Nanobody substitutions against a Streptomyces DUF6197 family protein

This site on a DUF6197 family protein from Streptomyces presents two kinds of chemistry side by side. Its helices expose methionine, valine and isoleucine, which gain from being buried, while its loops carry aspartates and backbone groups that need polar partners once water is displaced. Computation alone supplies the structures here and decides whether a change strengthens, weakens or maintains binding; nothing is measured.

Target sequence: MTPEEILNSAADIIRRDGWYQGDNDNGDSSRGPVCLMGAIGRACTGNSRASIVDTMGDFEPGWEAAGDAVQRVVATIGTDYVGNWNDRRERTAEDVLLTLKKAAND

Starting nanobody: EVKLVESGGGLVQPGGSLRLSCAASGSISRIYLMGWYRQTPGKQRDLVADIRDRGRTYYGDSVKGRFTISRDNTKNTVYLQMNSLKPEDTAVYYCYGIFGDFRFYWGQGTQVTVSS

Predicted starting complex, target first:
Amino acid sequence: MTPEEILNSAADIIRRDGWYQGDNDNGDSSRGPVCLMGAIGRACTGNSRASIVDTMGDFEPGWEAAGDAVQRVVATIGTDYVGNWNDRRERTAEDVLLTLKKAAND
Amino acid sequence: EVKLVESGGGLVQPGGSLRLSCAASGSISRIYLMGWYRQTPGKQRDLVADIRDRGRTYYGDSVKGRFTISRDNTKNTVYLQMNSLKPEDTAVYYCYGIFGDFRFYWGQGTQVTVSS
């Protein structure tokens, strides 16, 4: 997957499964609501909680693309504190979806 | 770049304890996740435990209640306290982490052998 495909898939995951504020999901790592980083993890591995380690051998090219996808998010929001940004009290799911769309379009 | 160095592996009898350490060094700006996985020959890797950015922990089902992960943020170091060790815990234990560049890093591994 390319960084653009990962970011678009993450947005689709949030639309499908819901948005979560917290370290990475609500406890259902396959189908439950996810934070921004958890959505990227689920797009790459199918599991928002699973360490990328679980698929590292199977996703070596996707591993680098996932890093690049996250770096685009960092550039878009202006901070590498992505979890804190996701969890701000005023944050909305639409903020996160717009961020993913902007990062995907670079 | 980030370098991970594990220590604390060794030989131990069933029921014994070991403490693994993993120190991160290099260009560390942000630690998003650090943890441990293990590899037994001929088997898939097991995620043992990790600790995430805001301190939430995860444990694999086979180690819950026996292993404890902790972090010293002042030293960029994570620890794995392994109690009540069993022969099936025998594996190479790898430290891994995701840092400010959002790339995955892992160490060289440390052997843990639990002999009956």
């Amino acid at each position: 997957m390319t960084p653009e495909e990962i970011l678009n898939s993450a947005a689709d995951i949030i639309r499908r499964d819901g948005w979560y504020q917290g370290d990475n999901d609500n406890g259902d790592s396959s189908r439950g609501p996810v934070c921004l980083m958890g959505a990227i993890g689920r797009a790459c591995t199918g599991n928002s909680r699973a360490s990328i380690v679980d698929t590292m051998g199977d996703f070596e090219p996707g591993w680098e693309a996932a890093g690049d996808a996250v770096q685009r998010v960092v550039a878009t929001i202006g901070t590498d504190y992505v979890g804190n940004w996701n969890d701000r009290r005023e944050r909305t799911a639409e903020d996160v979806l717009l961020t993913l769309k902007k990062a995907a379009n670079d | 770049e980030v370098k991970l160095v594990e220590s604390g592996g060794g030989l131990v009898q069933p029921g014994g304890s070991l403490r693994l350490s993993c120190a991160a060094s290099g260009s560390i700006s942000r630690i998003y996740l650090m943890g441990w996985y293990r590899q037994t020959p001929g088997k898939q890797r097991d995620l043992v435990a990790d600790i995430r950015d805001r301190g939430r922990t995860y444990y694999g089902d086979s180690v819950k209640g026996r292993f404890t992960i902790s972090r010293d943020n002042t030293k960029n170091t994570v620890y794995l306290q392994m109690n009540s060790l069993k022969p099936e815990d025998t594996a190479v234990y790898y430290c891994y982490g995701i840092f400010g560049d959002f790339r995955f890093y892992w160490g060289q591994g440390t052997q843990v052998t639990v002999s009956s």

Numbering runs sequentially along each chain, with no antibody scheme. Target residues are labelled as such, and all others belong to the nanobody. Each mutant is compared with the parent, the best design so far.

The first mutant is G100→P in CDR3, where the glycine backbone hydrogen-bonds to target Q71. Predicted binding is about the same, and the parent stays. Proline keeps that bond, so the loop seems to accept the rigid ring without profiting from it.

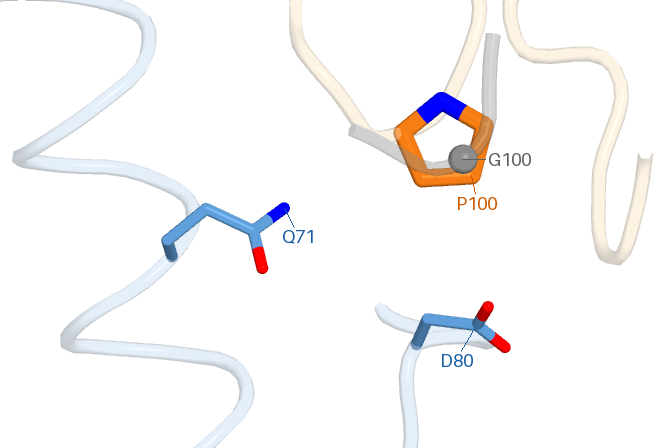
G100→P beside target Q71 and D80, with the old residue gray, the new one orange and target residues blue. Throughout, dashed lines are the polar contacts of just the one model drawn; only those that persist from model to model count as bonds in the text.

D50→G removes a CDR2 side chain that has no steady contact with the target. The mutant is predicted to bind worse and is dropped. Its placement becomes uncertain. Contacts do not explain this, though the aspartate may help shape the nanobody itself.

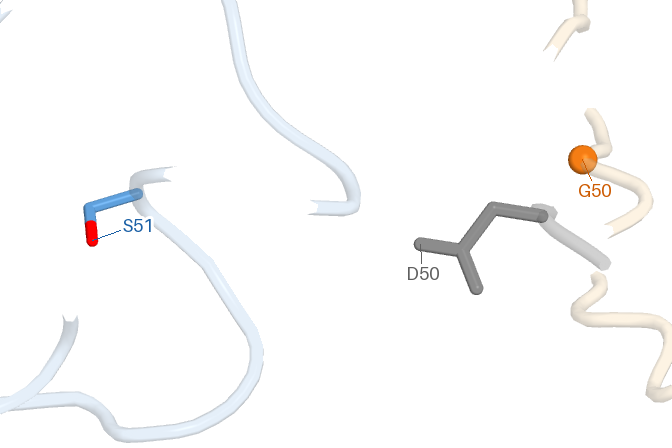
D50→G near target S51.

S29→H enlarges a CDR1 residue that only grazes target D80. The mutant performs like the parent in silico and is not kept. Histidine grazes the same aspartate, and R52 loses its contact with target D23 at no evident cost.

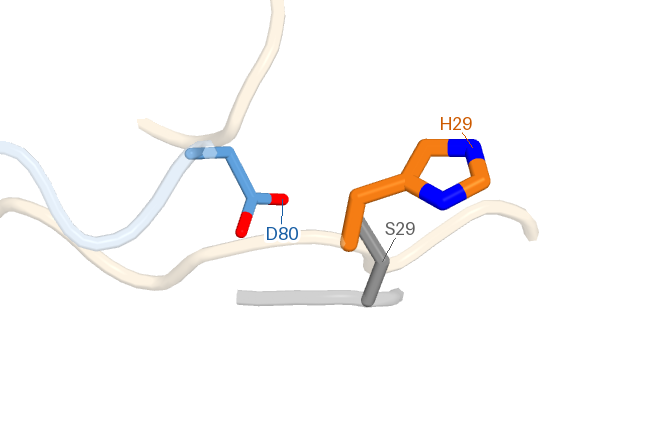
S29→H beside target D80.

F102→D replaces a CDR3 ring that rests against target M37, V70 and V74. Predicted binding is far worse, and the parent stands. No reliable pose emerges, probably because burying a carboxylate among nonpolar side chains is costly.

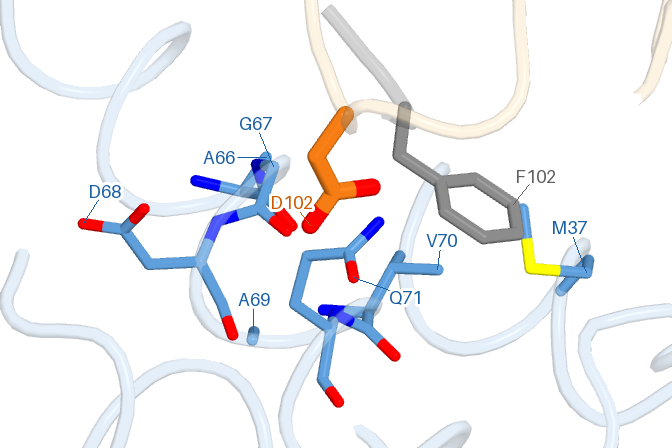
F102→D overlaid on the parent's pose, near target M37, G67 and V70.

F102→L exchanges the same ring, on the same patch, for a branched aliphatic group. This mutant underperforms in silico and is discarded. It cannot be placed confidently either. The milder penalty fits a nonpolar site, but hydrophobicity alone seems insufficient, and shape or reach may matter.

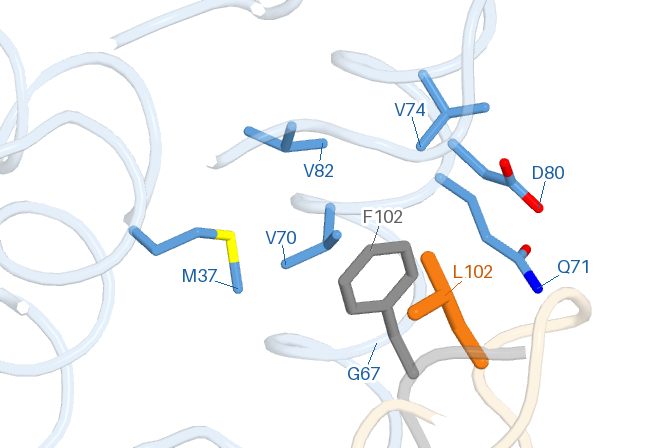
F102→L among target M37, V70 and V74.

Y32→D/R52→T alters two loops. In CDR1, Y32 hydrogen-bonds to the backbone of target D80, and in CDR2, R52 lies against target D23. The pair is predicted to bind far worse and is rejected. The pose is unresolved. Adding negative charge and removing positive charge near an acidic surface could both hurt, but their shares cannot be separated.

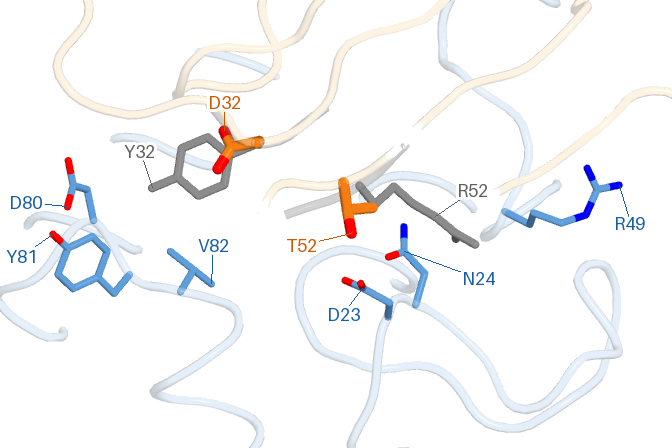
Y32→D/R52→T overlaid on the parent's pose, with target D23, R49 and D80.

F102→M/F104→P replaces both CDR3 phenylalanines, the first touching target M37, V70 and V74, the second target V53, M56 and W63. The mutant outperforms the parent in silico and takes its place. M102 meets target G67 and V70, P104 meets target V53 and F59, and W106 now reaches target G57. A flexible side chain and a stiffer backbone may seat the loop better, though neither substitution can be credited alone.

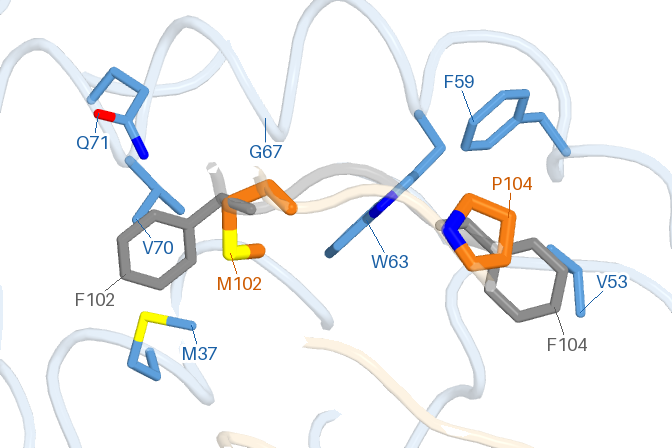
F102→M/F104→P with target V53, F59, G67 and V70.

G100→P returns on this parent, where the glycine backbone still bonds to target Q71. It is predicted to bind better and is carried forward. Proline keeps the bond and adds contact with target D80. Elsewhere, R30 hydrogen-bonds to target N84 and Y32 touches target M37, although R52 approaches the like-charged target R49. Since the same substitution was neutral earlier, its value appears to depend on the remodelled CDR3.

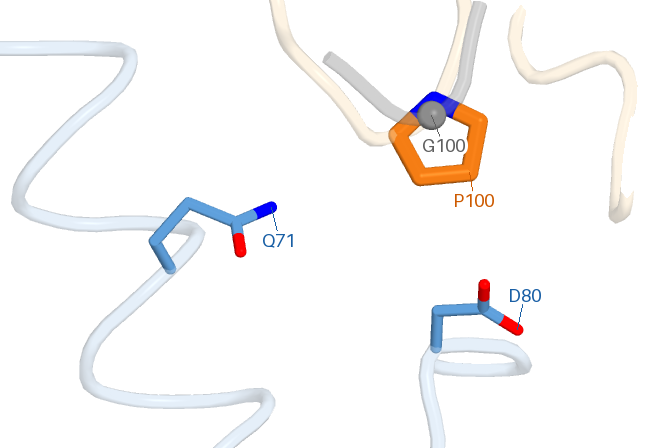
G100→P with target Q71 and D80.

R56→Y/Y58→K changes two CDR2 residues. R56 forms a salt bridge with target D25 and hydrogen-bonds to the backbone of target D23 and D25, while Y58 leans on target R49. The mutant underperforms badly in silico and is set aside. It has no dependable pose, plausibly because a cation leaves the acidic loop while another appears beside an arginine.

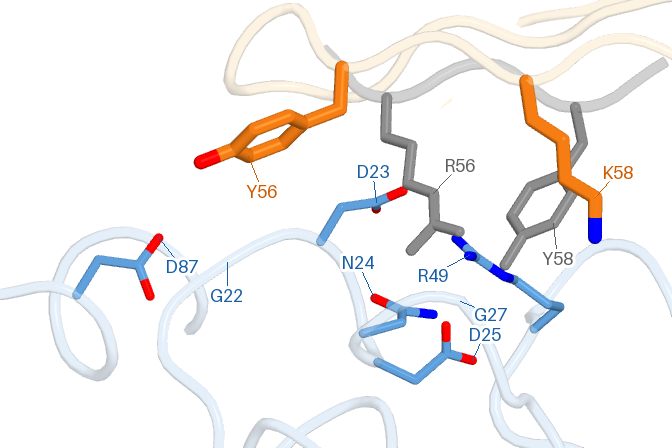
R56→Y/Y58→K near target D23, D25 and R49.

R56→Y alone replaces the arginine that engages target D23 and D25. Predicted binding is again far worse, so R56 stays. This single change is enough to leave the pose uncertain, probably because tyrosine cannot supply the guanidinium's charge and multiple hydrogen-bond donors.

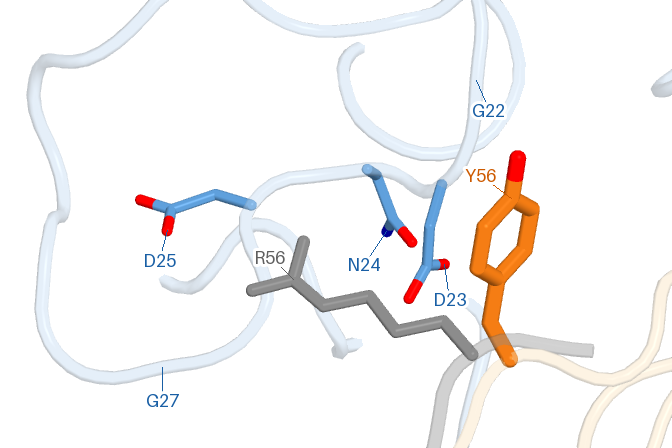
R56→Y beside target D23, N24 and D25.

L33→V/Y58→K shortens a CDR1 leucine with no steady target contact and replaces the tyrosine lying against target R49. The mutant is predicted to bind far worse and is dropped. No convincing pose remains. Lysine is the likelier cause, since it trades an aromatic partner for arginine for a repelling charge.

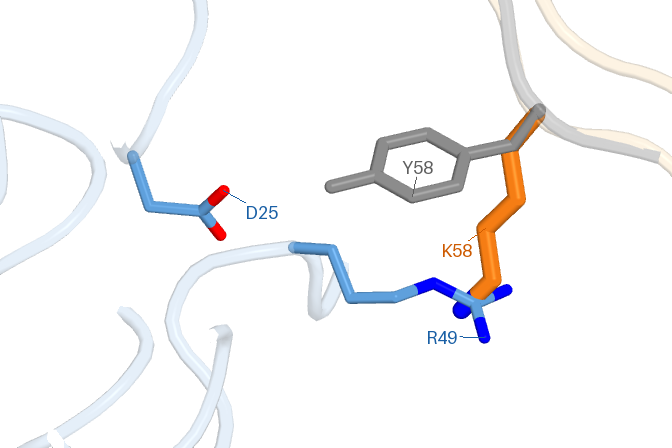
Y58→K overlaid on the parent's pose, with target D25 and R49.

L33→V by itself changes only the leucine, which lacks a steady partner on the target. Computed binding is essentially unchanged, and the parent is retained. Valine finds no lasting contact either. That points to Y58→K as the source of the preceding loss.

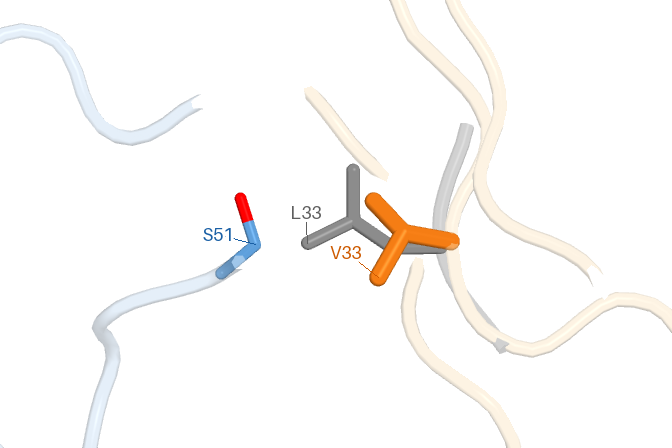
L33→V near target S51.

R30→V/L33→V pairs that substitution with removal of a CDR1 arginine that touches target Y81 and hydrogen-bonds to target N84. The mutant is predicted to bind better, and both valines enter the parent. V30 sits against target D80 and Y81, and V33 brushes target S51. New hydrogen bonds link S29 to target Y81, R52 to target N24 and D101 to target Q71. Because L33→V was neutral alone, R30→V probably drives the gain, perhaps by letting CDR1 settle closer.

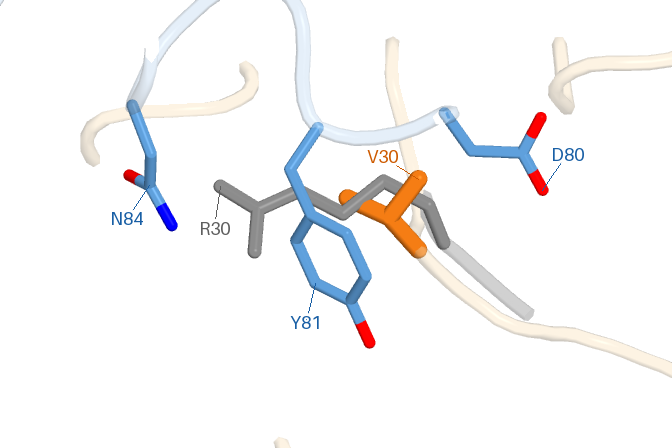
R30→V with target D80, Y81 and N84.

Y32→D replaces a tyrosine that now both contacts target M37 and bonds to the backbone of target D80. The mutant underperforms by a wide margin in silico and is rejected. Aspartate only skims target M37 and A50. R52 and D53 lose hydrogen bonds, and D53 comes close to the like-charged target D23. A short, charged side chain seems ill suited to this partly nonpolar spot, with effects reaching CDR2.

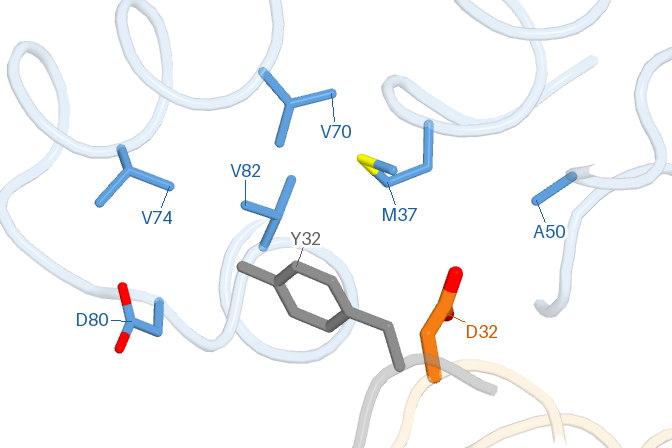
Y32→D among target M37, A50 and D80.

P100→G/M102→F restores two starting residues, where proline touches target D80 and methionine touches target I52, G67 and V70. Predicted binding is worse, so the parent stands. Glycine hardly reaches target D80, while phenylalanine contacts target I52, V70 and V74. Y32 gains contacts with target V82 and R52 a salt bridge with target D54, but the bonds from R52 to target N24 and from D53 to target G83 disappear. Losing proline could explain the decline, so methionine's own worth remains unsettled.

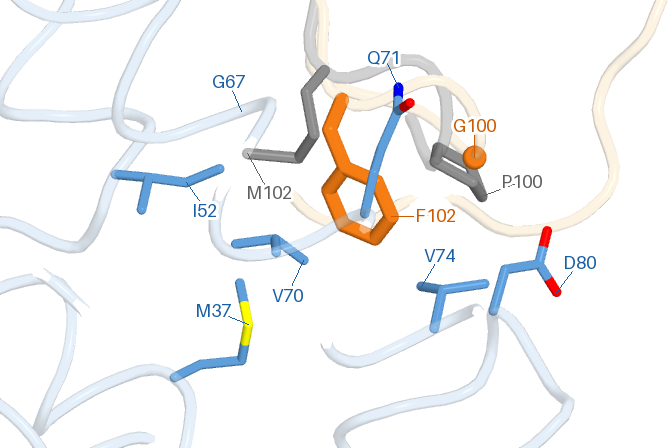
P100→G/M102→F with target I52, V70, V74 and D80.

D53→T/R54→S alters the CDR2 tip. D53 bonds to the backbone of target G83, while R54 forms salt bridges with target D23 and D87 and bonds to the backbone of target G22 and G83. The mutant is predicted to bind far worse and is discarded. The pose shifts, threonine has no steady contact, and serine merely touches target D23. R52 and G55 also lose hydrogen bonds. The missing salt bridges are a likely cause, though neither substitution is tested alone.

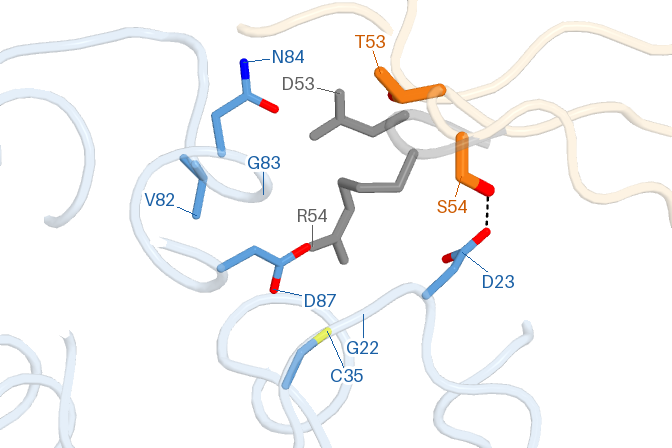
D53→T/R54→S near target G22, D23, G83 and D87.

Y32→F/P104→L removes the hydroxyl from the tyrosine that engages target M37 and D80, and replaces a proline resting on target M56 and W63. The mutant underperforms in silico and is not kept. Phenylalanine loses the hydrogen bond and only grazes target V70, D80 and V82. Leucine retains target M56 but loses target W63, and M102 parts from target I52. Either the lost hydroxyl or a looser CDR3 could be responsible.

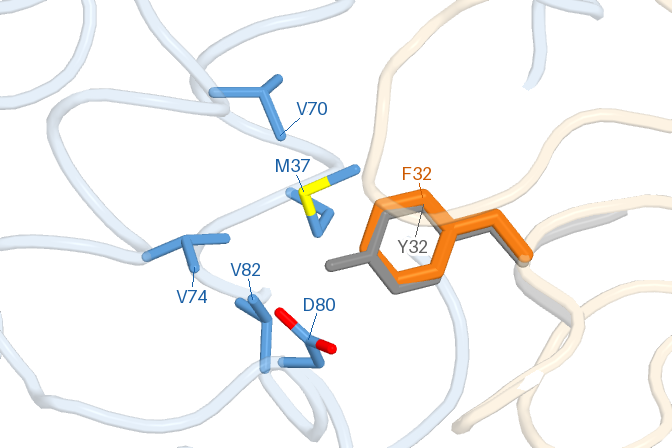
Y32→F with target M37, V70, D80 and V82.

The best design overall carries R30→V/L33→V/G100→P/F102→M/F104→P. It is predicted to bind far better than the starting nanobody, and its interface is modelled with confidence.

Final sequence: EVKLVESGGGLVQPGGSLRLSCAASGSISVIYVMGWYRQTPGKQRDLVADIRDRGRTYYGDSVKGRFTISRDNTKNTVYLQMNSLKPEDTAVYYCYGIFPDMRPYWGQGTQVTVSS

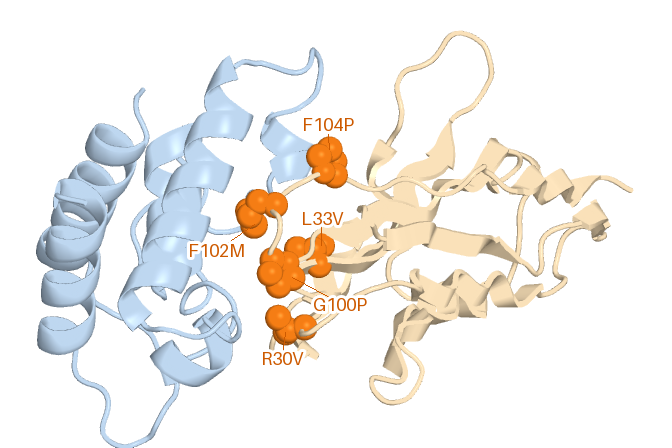
The final complex, with the target pale blue, the nanobody pale orange and side chains that differ from the start as orange spheres.

The predictions favor a binder that meets the acidic part of this site with CDR2 arginines: R54 for target D23 and D87, and R56 for target D25 and the nearby backbone. R52 and D53 add hydrogen bonds, although they, like R54, are changed only in pairs. Tyrosine is favored at 58, against target R49, and at 32, where it combines nonpolar contact with a bond to the target backbone. A compact valine appears to suit position 30, beside target D80 and Y81.

Across the helices, the predictions favor nonpolar CDR3 side chains, with M102 and P104 as a pair and P100 helping once they are present. They disfavor aspartate at 32 or 102, leucine at 102, lysine facing target R49 and removal of the CDR2 arginines. They also disfavor glycine at 50, a reminder that a residue can matter without steadily touching the target.